# Designing a minibinder against a Rhizobium RelE/ParE family toxin

How does a small helical protein grip a surface where charged side chains, greasy patches and exposed backbone lie side by side? That is the problem at this site on a type II toxin-antitoxin RelE/ParE family toxin from an unclassified Rhizobium, where an arginine-rich helix, a loop and a strand meet.

Target sequence: MKRIVLSADAAGYIEREKAYLMKANPRAAATTLRRLQAAFRMLAAHPNAGSPVLPLTGRRRFVEAPYVIDYRVEADAILISAIRHGRQQGTVLDFDEDDDFEVPGDS

Starting binder, 69 residues: QSEEEKEYKISLIANMEELLDQLKKYGLDDEYKEFEKILEKYKNGDISPEELVEYMSKAYEFLEKKVKQ

In silico complex, binder last:
């Protein structure tokens, strides 16, 4: 299995989401964290489970509703670059706006 | 783990459904029908998560070829 490496943005999102859910419903927080961890294990075991972002740049995306996990595959690691909340029914991961803007690579 | 398997199942089903929508969007009707049957087998427990991911990888290849046209 590949290692899971979280970006600072992804790790921060998880901590804020955990904190938010703990206030509202601790059981929901536990379930959400378990689901995200299971999704990470899925990606570590099956790097191609997420959709490639087109055009191909090595970026991939895995839906763990209501969350979307953006990641890249390396030789020994899955680099989780971002986690965000999908806000739409049937989640349309259109490559026009979110994909191009999310990680431009320019500082 | 039964709970981890349920979570994997839900996650892969959601991603496979997204892939099926893309196959339909790009007019890949034969592939859509084929991979819809594969998703049903996965839902029934007839194929493993590893097998499903292999099929998903093949479907992504069809999408890539079509998009490049």
């Amino acid at each position: 299995m590949k290692r899971i490496v979280l970006s600072a943005d992804a790790a921060g999102y998880i901590e804020r989401e955990k904190a938010y859910l703990m206030k509202a419903n601790p059981r929901a927080a536990a379930t959400t964290l378990r689901r995200l961890q299971a999704a990470f294990r899925m990606l570590a075991a099956h790097p191609n489970a997420g959709s490639p972002v087109l055009p191909l740049t090595g970026r991939r995306r895995f839906v763990e509703a209501p969350y979307v996990i953006d990641y890249r595959v390396e030789a020994d690691a899955i680099l989780i670059s971002a986690i965000r909340h999908g806000r739409q029914q049937g989640t349309v991961l259109d490559f026009d706006e979110d994909d191009d803007f999310e990680v431009p690579g320019d500082s | 783990q039964s709970e981890e398997e349920k979570e994997y199942k839900i996650s892969l089903i959601a991603n496979m459904e997204e892939l099926l929508d893309q196959l339909k969007k790009y007019g890949l009707d034969d592939e859509y029908k084929e991979f819809e049957k594969i998703l049903e087998k996965y839902k029934n427990g007839d194929i493993s998560p590893e097998e499903l991911v292999e099929y998903m990888s093949k479907a992504y290849e069809f999408l890539e070829k079509k998009v490049k046209q």

Nothing here is measured: the structures and all effects on binding are computed predictions.

The binder meets the target with helices 1 and 3. Each variant is built on and compared with the baseline, the best design so far.

## The target's loop and strand

Q: How does L12V/E50D/Y60V alter recognition of the target?

A: Predicted recognition is about unchanged, so the baseline stays. The pose shifts, and binder Val60 keeps only target Pro52, giving up the tyrosine's hydrogen bonds to target Ser51. Binder Val12 loses target Phe62, while binder Asp50 hydrogen-bonds to target His46. Losses and gains may cancel.

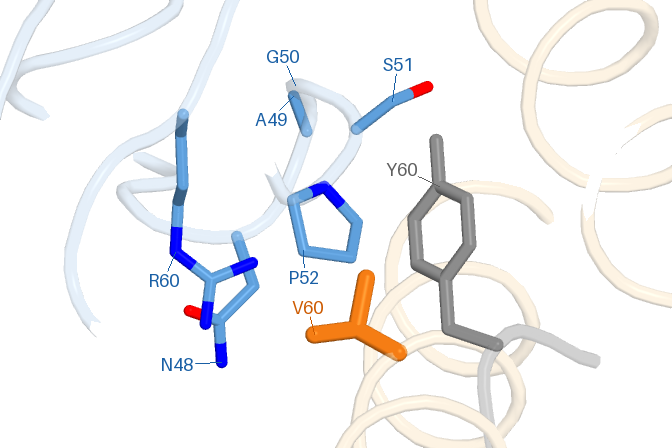
Y60V near target Gly50, Ser51 and Pro52, with the old side chain gray, the new one orange and target residues blue. Throughout, dashed lines are the polar contacts of just the one model drawn; the text goes by what most predictions agree on, which may be fewer bonds.

Q: Does S11Q/E18Y/M56F give a stronger binder, a weaker one, or no change?

A: A much weaker one is predicted, with no reliable pose. Binder Ser11 normally rests on target Phe62 and hydrogen-bonds to target Glu64; the other two positions only graze the target. Crowding is plausible, but no one edit can be blamed.

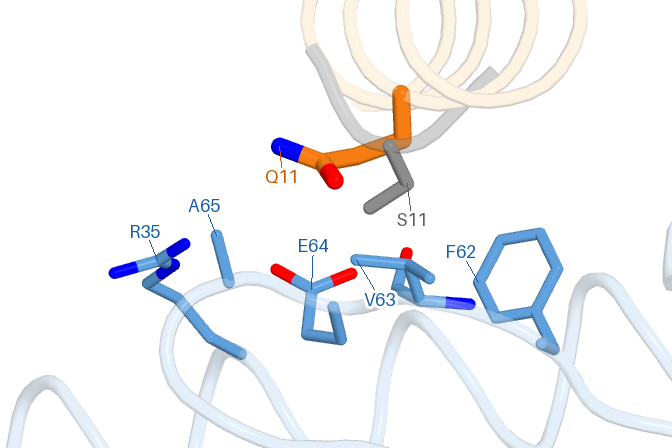
S11Q beside target Phe62, Val63 and Glu64.

Q: Is the N15K variant tighter or looser than the baseline?

A: Far looser, the model predicts, and it cannot be placed with confidence. Binder Asn15 packs against target Phe62 and Val63 and hydrogen-bonds to the Val63 backbone. A long, charged lysine probably cannot copy that short amide's fit.

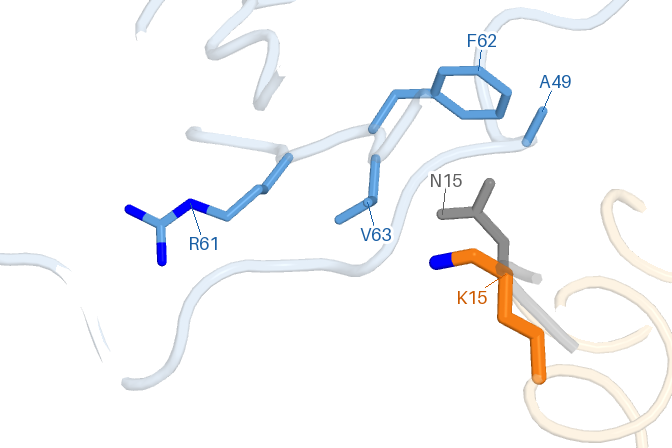
N15K beside target Phe62 and Val63.

Q: Is N15I worth making?

A: Probably not; predicted binding falls steeply, again without a dependable pose. Isoleucine might suit the greasy neighbours, but its side chain cannot hydrogen-bond to the target's Val63 backbone. Charge alone is thus unlikely to explain the lysine result.

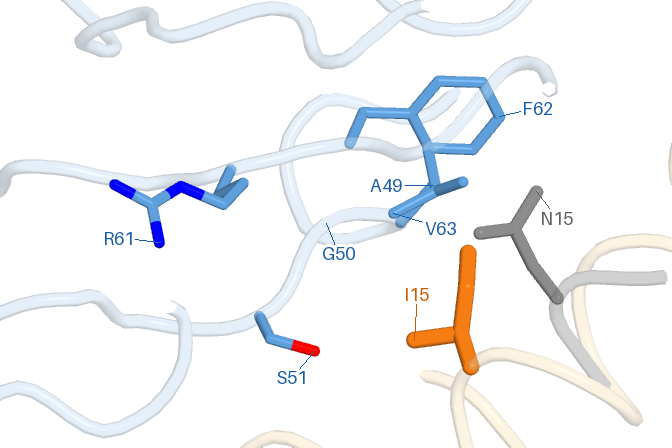
N15I near target Ser51, Phe62 and Val63.

Q: What does S11H do to recognition?

A: Predicted recognition worsens, and the pose is uncertain. Histidine can hydrogen-bond, but its ring may not fit where binder Ser11 sits against target Phe62 and Glu64.

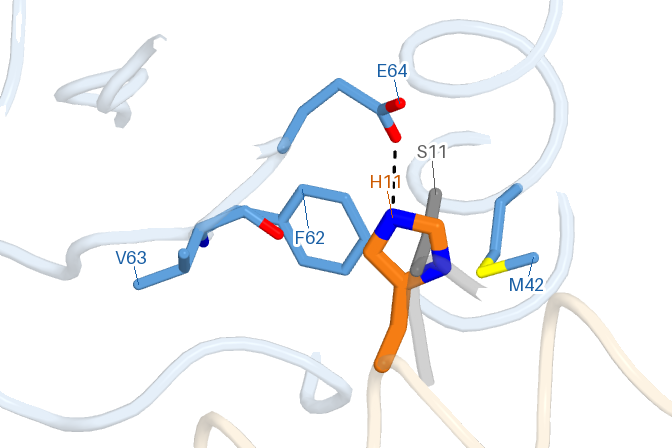
S11H near target Met42, Phe62 and Glu64.

Q: Where does S11W belong: stronger, weaker or unchanged?

A: Much weaker by prediction, with no trustworthy pose. Every larger residue tried at binder position 11 has fared worse, suggesting little room beside target Phe62.

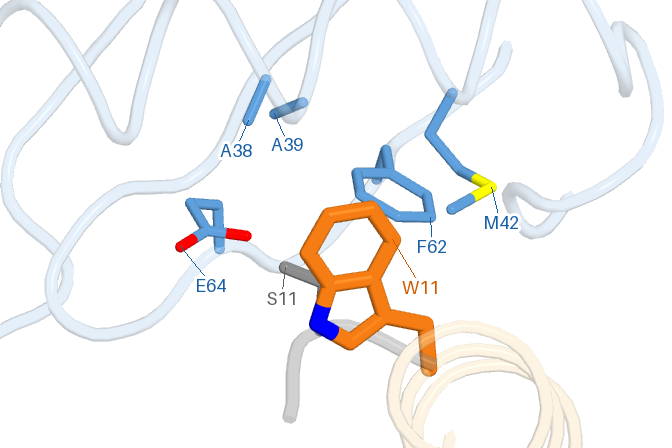
W at position 11, the S11W edit, near target Ala38, Met42 and Phe62.

## Helix 3 and its neighbours along the loop

Q: Does Y60S/V67A bind more tightly or more loosely?

A: Far more tightly in the prediction, and it becomes the baseline. Binder Ser60 trades the tyrosine's contacts for hydrogen bonds to the backbone of target Asn48 and Gly50. Binder Ala67 keeps target Leu54 and adds Leu56, while binder Leu19 and Met56 gain packing on the loop. Some contacts with target Ala38, Met42 and Ala49 go. Smaller side chains may let helix 3 settle closer, though the credit cannot be divided.

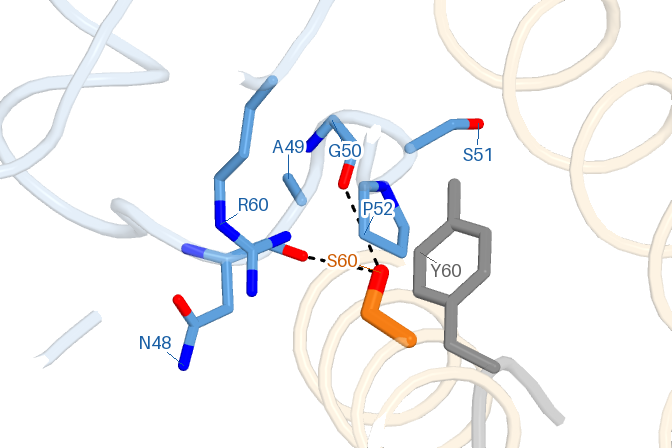
Y60S beside target Asn48, Gly50 and Pro52.

Q: Would Q22E/E64D pay off?

A: Not for binding; little change is expected, and the baseline stays. Binder Asp64 keeps the salt bridge to target Arg60 but sheds packing on target Pro52 and Leu56. Binder position 22 only brushes the target either way.

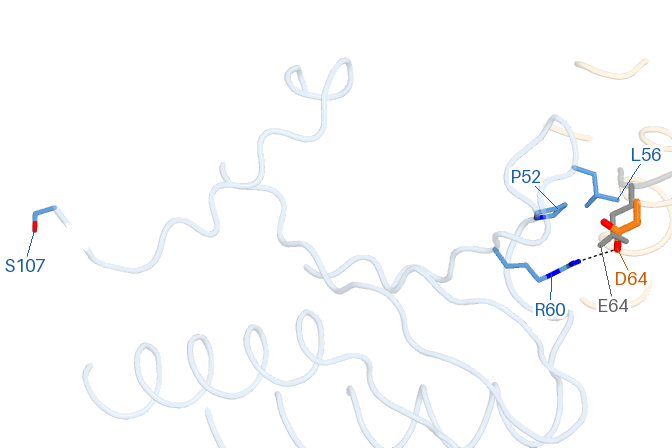
E64D near target Pro52, Leu56 and Arg60.

Q: How does E64P affect recognition?

A: Predicted recognition worsens sharply. Binder Pro64 loses the glutamate's salt bridge and packing, and binder Ser60, Ala67 and Lys68 lose contacts too. Proline lacks the backbone NH a helix needs, so distortion of helix 3 is the likely cause.

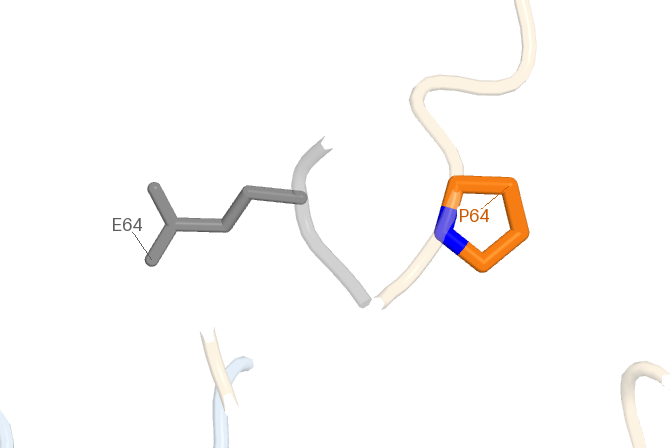
E64P, with the old binder laid onto the new pose and no target residue close enough to draw.

Q: Stronger, weaker or unchanged: which is N15M/L63I?

A: Much weaker, as modelled, with no credible pose. Methionine removes the amide that bonds to the target's Val63 backbone, which could suffice given the earlier edits there. Branching at binder position 63, which packed on target Pro52, may contribute.

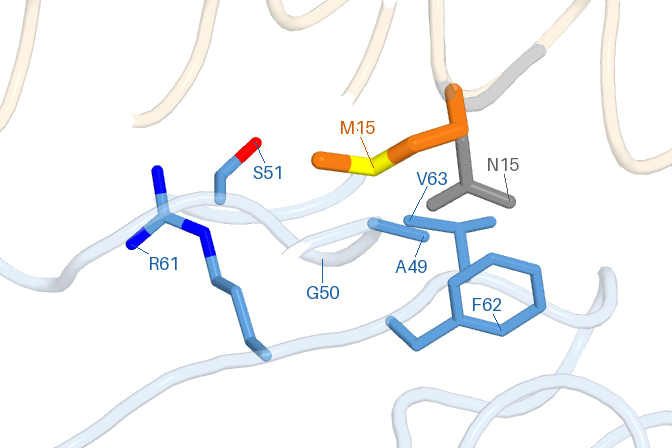
N15M laid onto the earlier design's pose, near target Phe62 and Val63.

Q: Is E18Q/S60Y tighter or looser?

A: Looser, by prediction. Binder Gln18 swaps a salt bridge with target Arg61 for packing on target Phe95. Binder Tyr60 covers the loop again, but the pose shifts and binder Leu19, Met56 and Ser57 lose their loop contacts. This fits the idea that the ring props the binder away, although it is not tested alone.

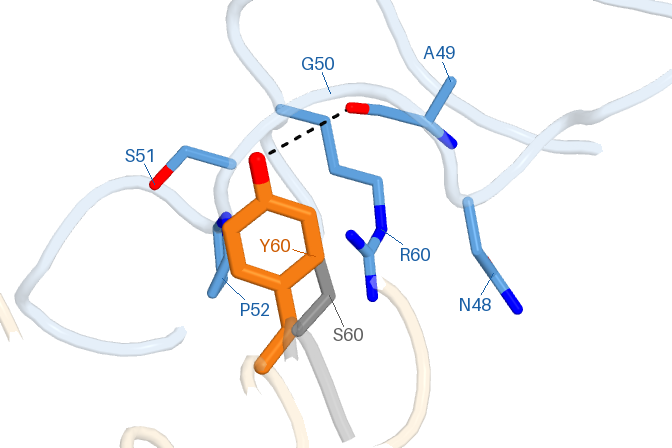
S60Y against target Ala49, Gly50, Ser51 and Pro52.

Q: Is there anything to gain from L19D/S57G?

A: Probably not; a large drop in binding is predicted. Binder Asp19 hydrogen-bonds to target Ser51 where leucine packed, and binder Gly57 all but leaves target Asn48. Burying a charge and loosening a helix with glycine could each be costly.

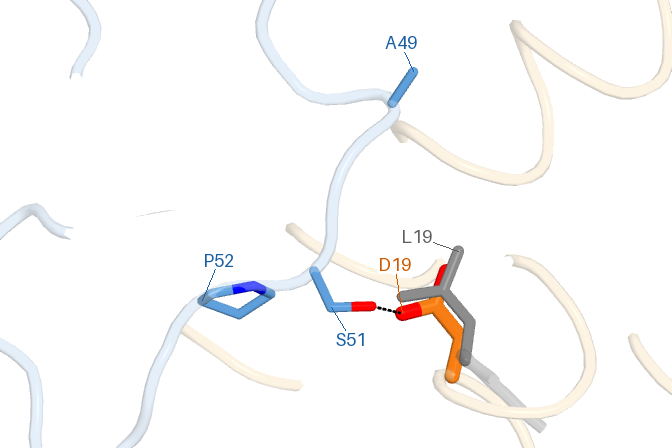
L19D near target Ala49, Ser51 and Pro52.

Q: How does S57K/L63K change recognition?

A: It worsens greatly in the model. Binder Lys57 scarcely reaches target Asn48, and binder Lys63 lies on target Leu54 instead of Pro52. The pose shifts, and binder Ser11 loses its hydrogen bond. Long, charged side chains appear ill-suited to this loop, at one position or both.

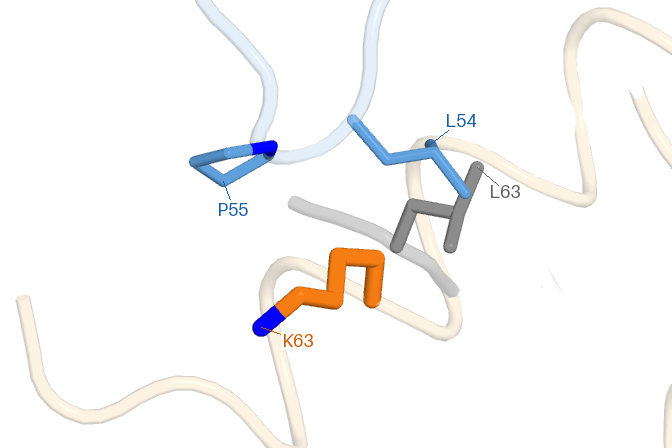
L63K near target Leu54 and Pro55, with the old binder laid onto the new pose.

## The target's helix and the interface rim

Q: Does P49L strengthen binding, weaken it, or leave it alone?

A: Predicted binding is much stronger, and this becomes the baseline. Binder Pro49 had no lasting contact, whereas Leu49 packs on target Met42 and His46. Binder Tyr8 gains packing and a backbone hydrogen bond at target Ala38, and binder Ser11 packs on target Phe62. Covering this greasy patch seems to outweigh contacts lost farther along helix 3.

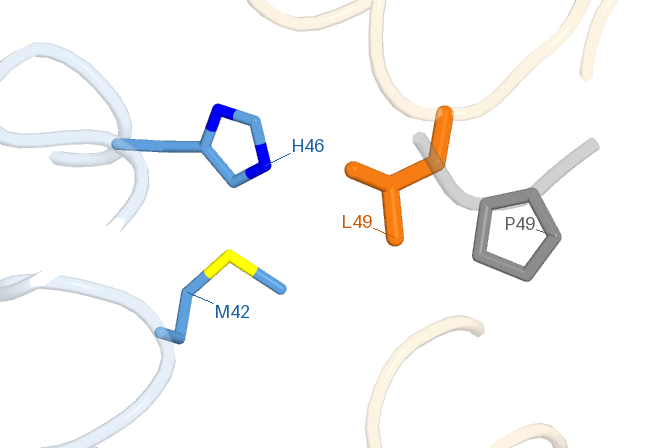
P49L beside target Met42 and His46.

Q: Is N15M/D21V a tighter or a looser binder?

A: Far looser, according to the model. In a shifted pose, binder Met15 packs on target Gly50, Ser51, Phe62 and Val63 but lacks the backbone hydrogen bond. Binder position 21 has no steady contact either way, so the likelier lesson is that extra packing cannot replace the amide.

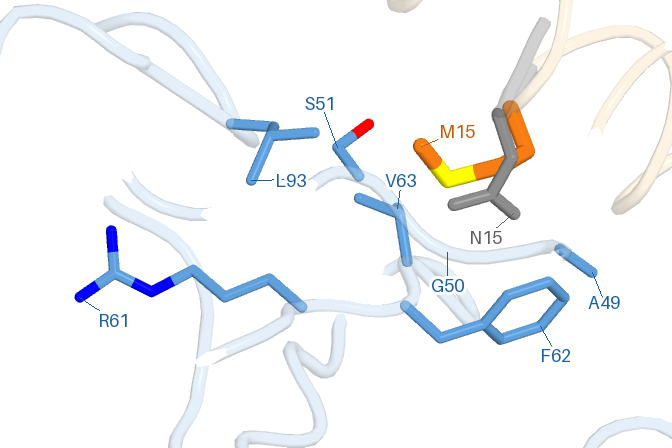
N15M among target Gly50, Ser51, Phe62 and Val63.

Q: Is E7F/E17K/E64V worth trying?

A: Probably, yes. A gain is predicted, and the variant becomes the baseline. Binder Glu7 had a salt bridge to target Arg35 but sat near the like charge of target Glu64. Phe7 removes that repulsion and packs on target Arg34, Arg35 and Ala38; arginine's long stem can support an aromatic ring. Binder Val64 keeps target Pro52 without the Arg60 salt bridge, and binder Lys17 makes no steady contact. Hydrogen bonds from binder Tyr8 and Ser11 also go. Phe7 is a plausible driver, but is not isolated.

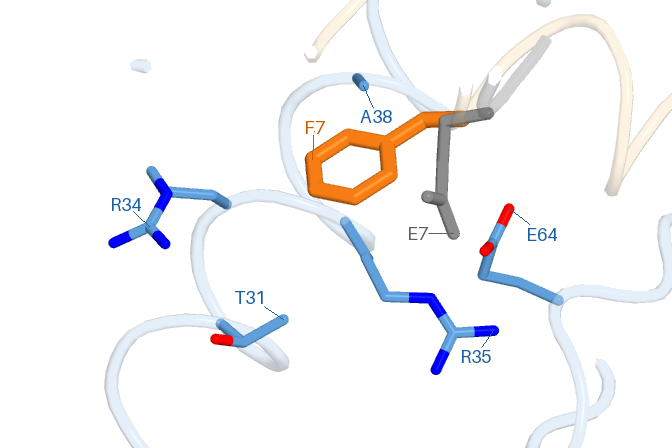
E7F near target Arg34, Arg35, Ala38 and Glu64.

Q: What happens to recognition with E18F/Y26F/L49E?

A: It is predicted to worsen. Binder Phe18 moves from target Val63 to Ser51, Leu93 and Phe95, and binder Phe26 stays on target Leu54. Binder Glu49 hydrogen-bonds to target His46 but abandons the leucine's packing. Uncovering target Met42 may be the main cost.

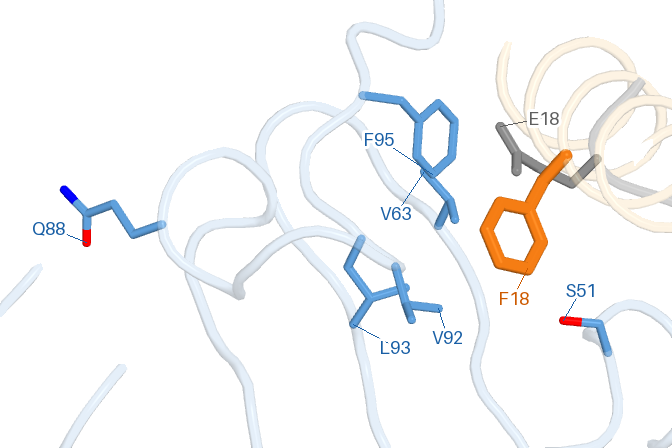
E18F near target Ser51, Val63, Leu93 and Phe95.

Q: Is D21S/Y26S/V53T stronger, weaker or the same?

A: About the same by prediction, so the baseline stays. Binder Thr53 still packs on target His46 and adds a hydrogen bond, binder Ser26 lets go of target Leu54, and position 21 remains out of steady contact. These positions seem tolerant, or the effects offset.

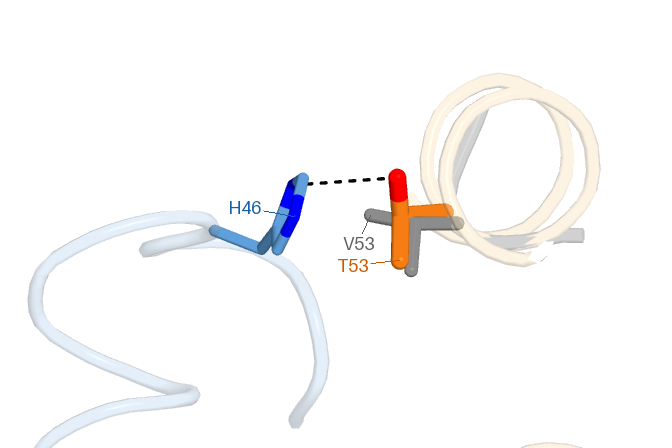
V53T beside target His46.

## The interface as a whole

The best design carries E7F/E17K/P49L/Y60S/E64V/V67A. Its predicted binding is far better than the start's, and its interface is modelled with confidence.

Final sequence: QSEEEKFYKISLIANMKELLDQLKKYGLDDEYKEFEKILEKYKNGDISLEELVEYMSKASEFLVKKAKQ

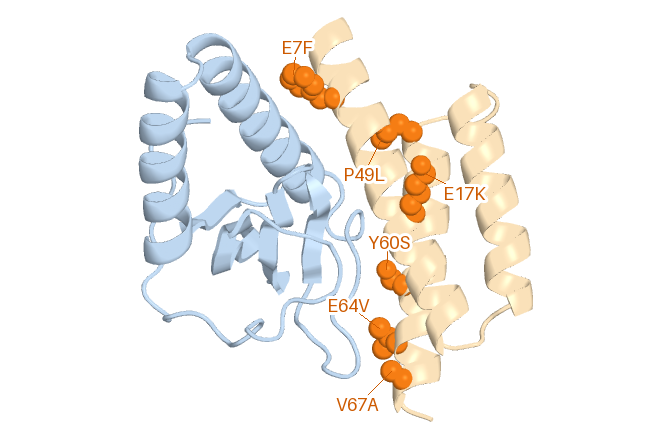
The whole final complex, with the target pale blue, the binder pale orange and side chains that differ from the start as orange spheres.

On binder helix 1, the predictions favor asparagine at 15 to meet the target's Val63 backbone, and a small residue at 11 beside target Phe62. With less certainty, they favor an aromatic ring at 7 against target Arg34 and Arg35, and leucine at 19 on target Ser51.

On helix 3, they favor leucine at 49 over target Met42 and His46. Along the target's loop they lean toward small residues at binder positions 60 and 67 and leucine at 63, while a salt bridge from binder position 64 appears dispensable.

They argue against replacing binder Asn15, enlarging Ser11, or putting proline at 64. Variants that add charge at binder positions 19, 49, 57 or 63, or glycine at 57, are also predicted to bind less well, although those edits always come with others.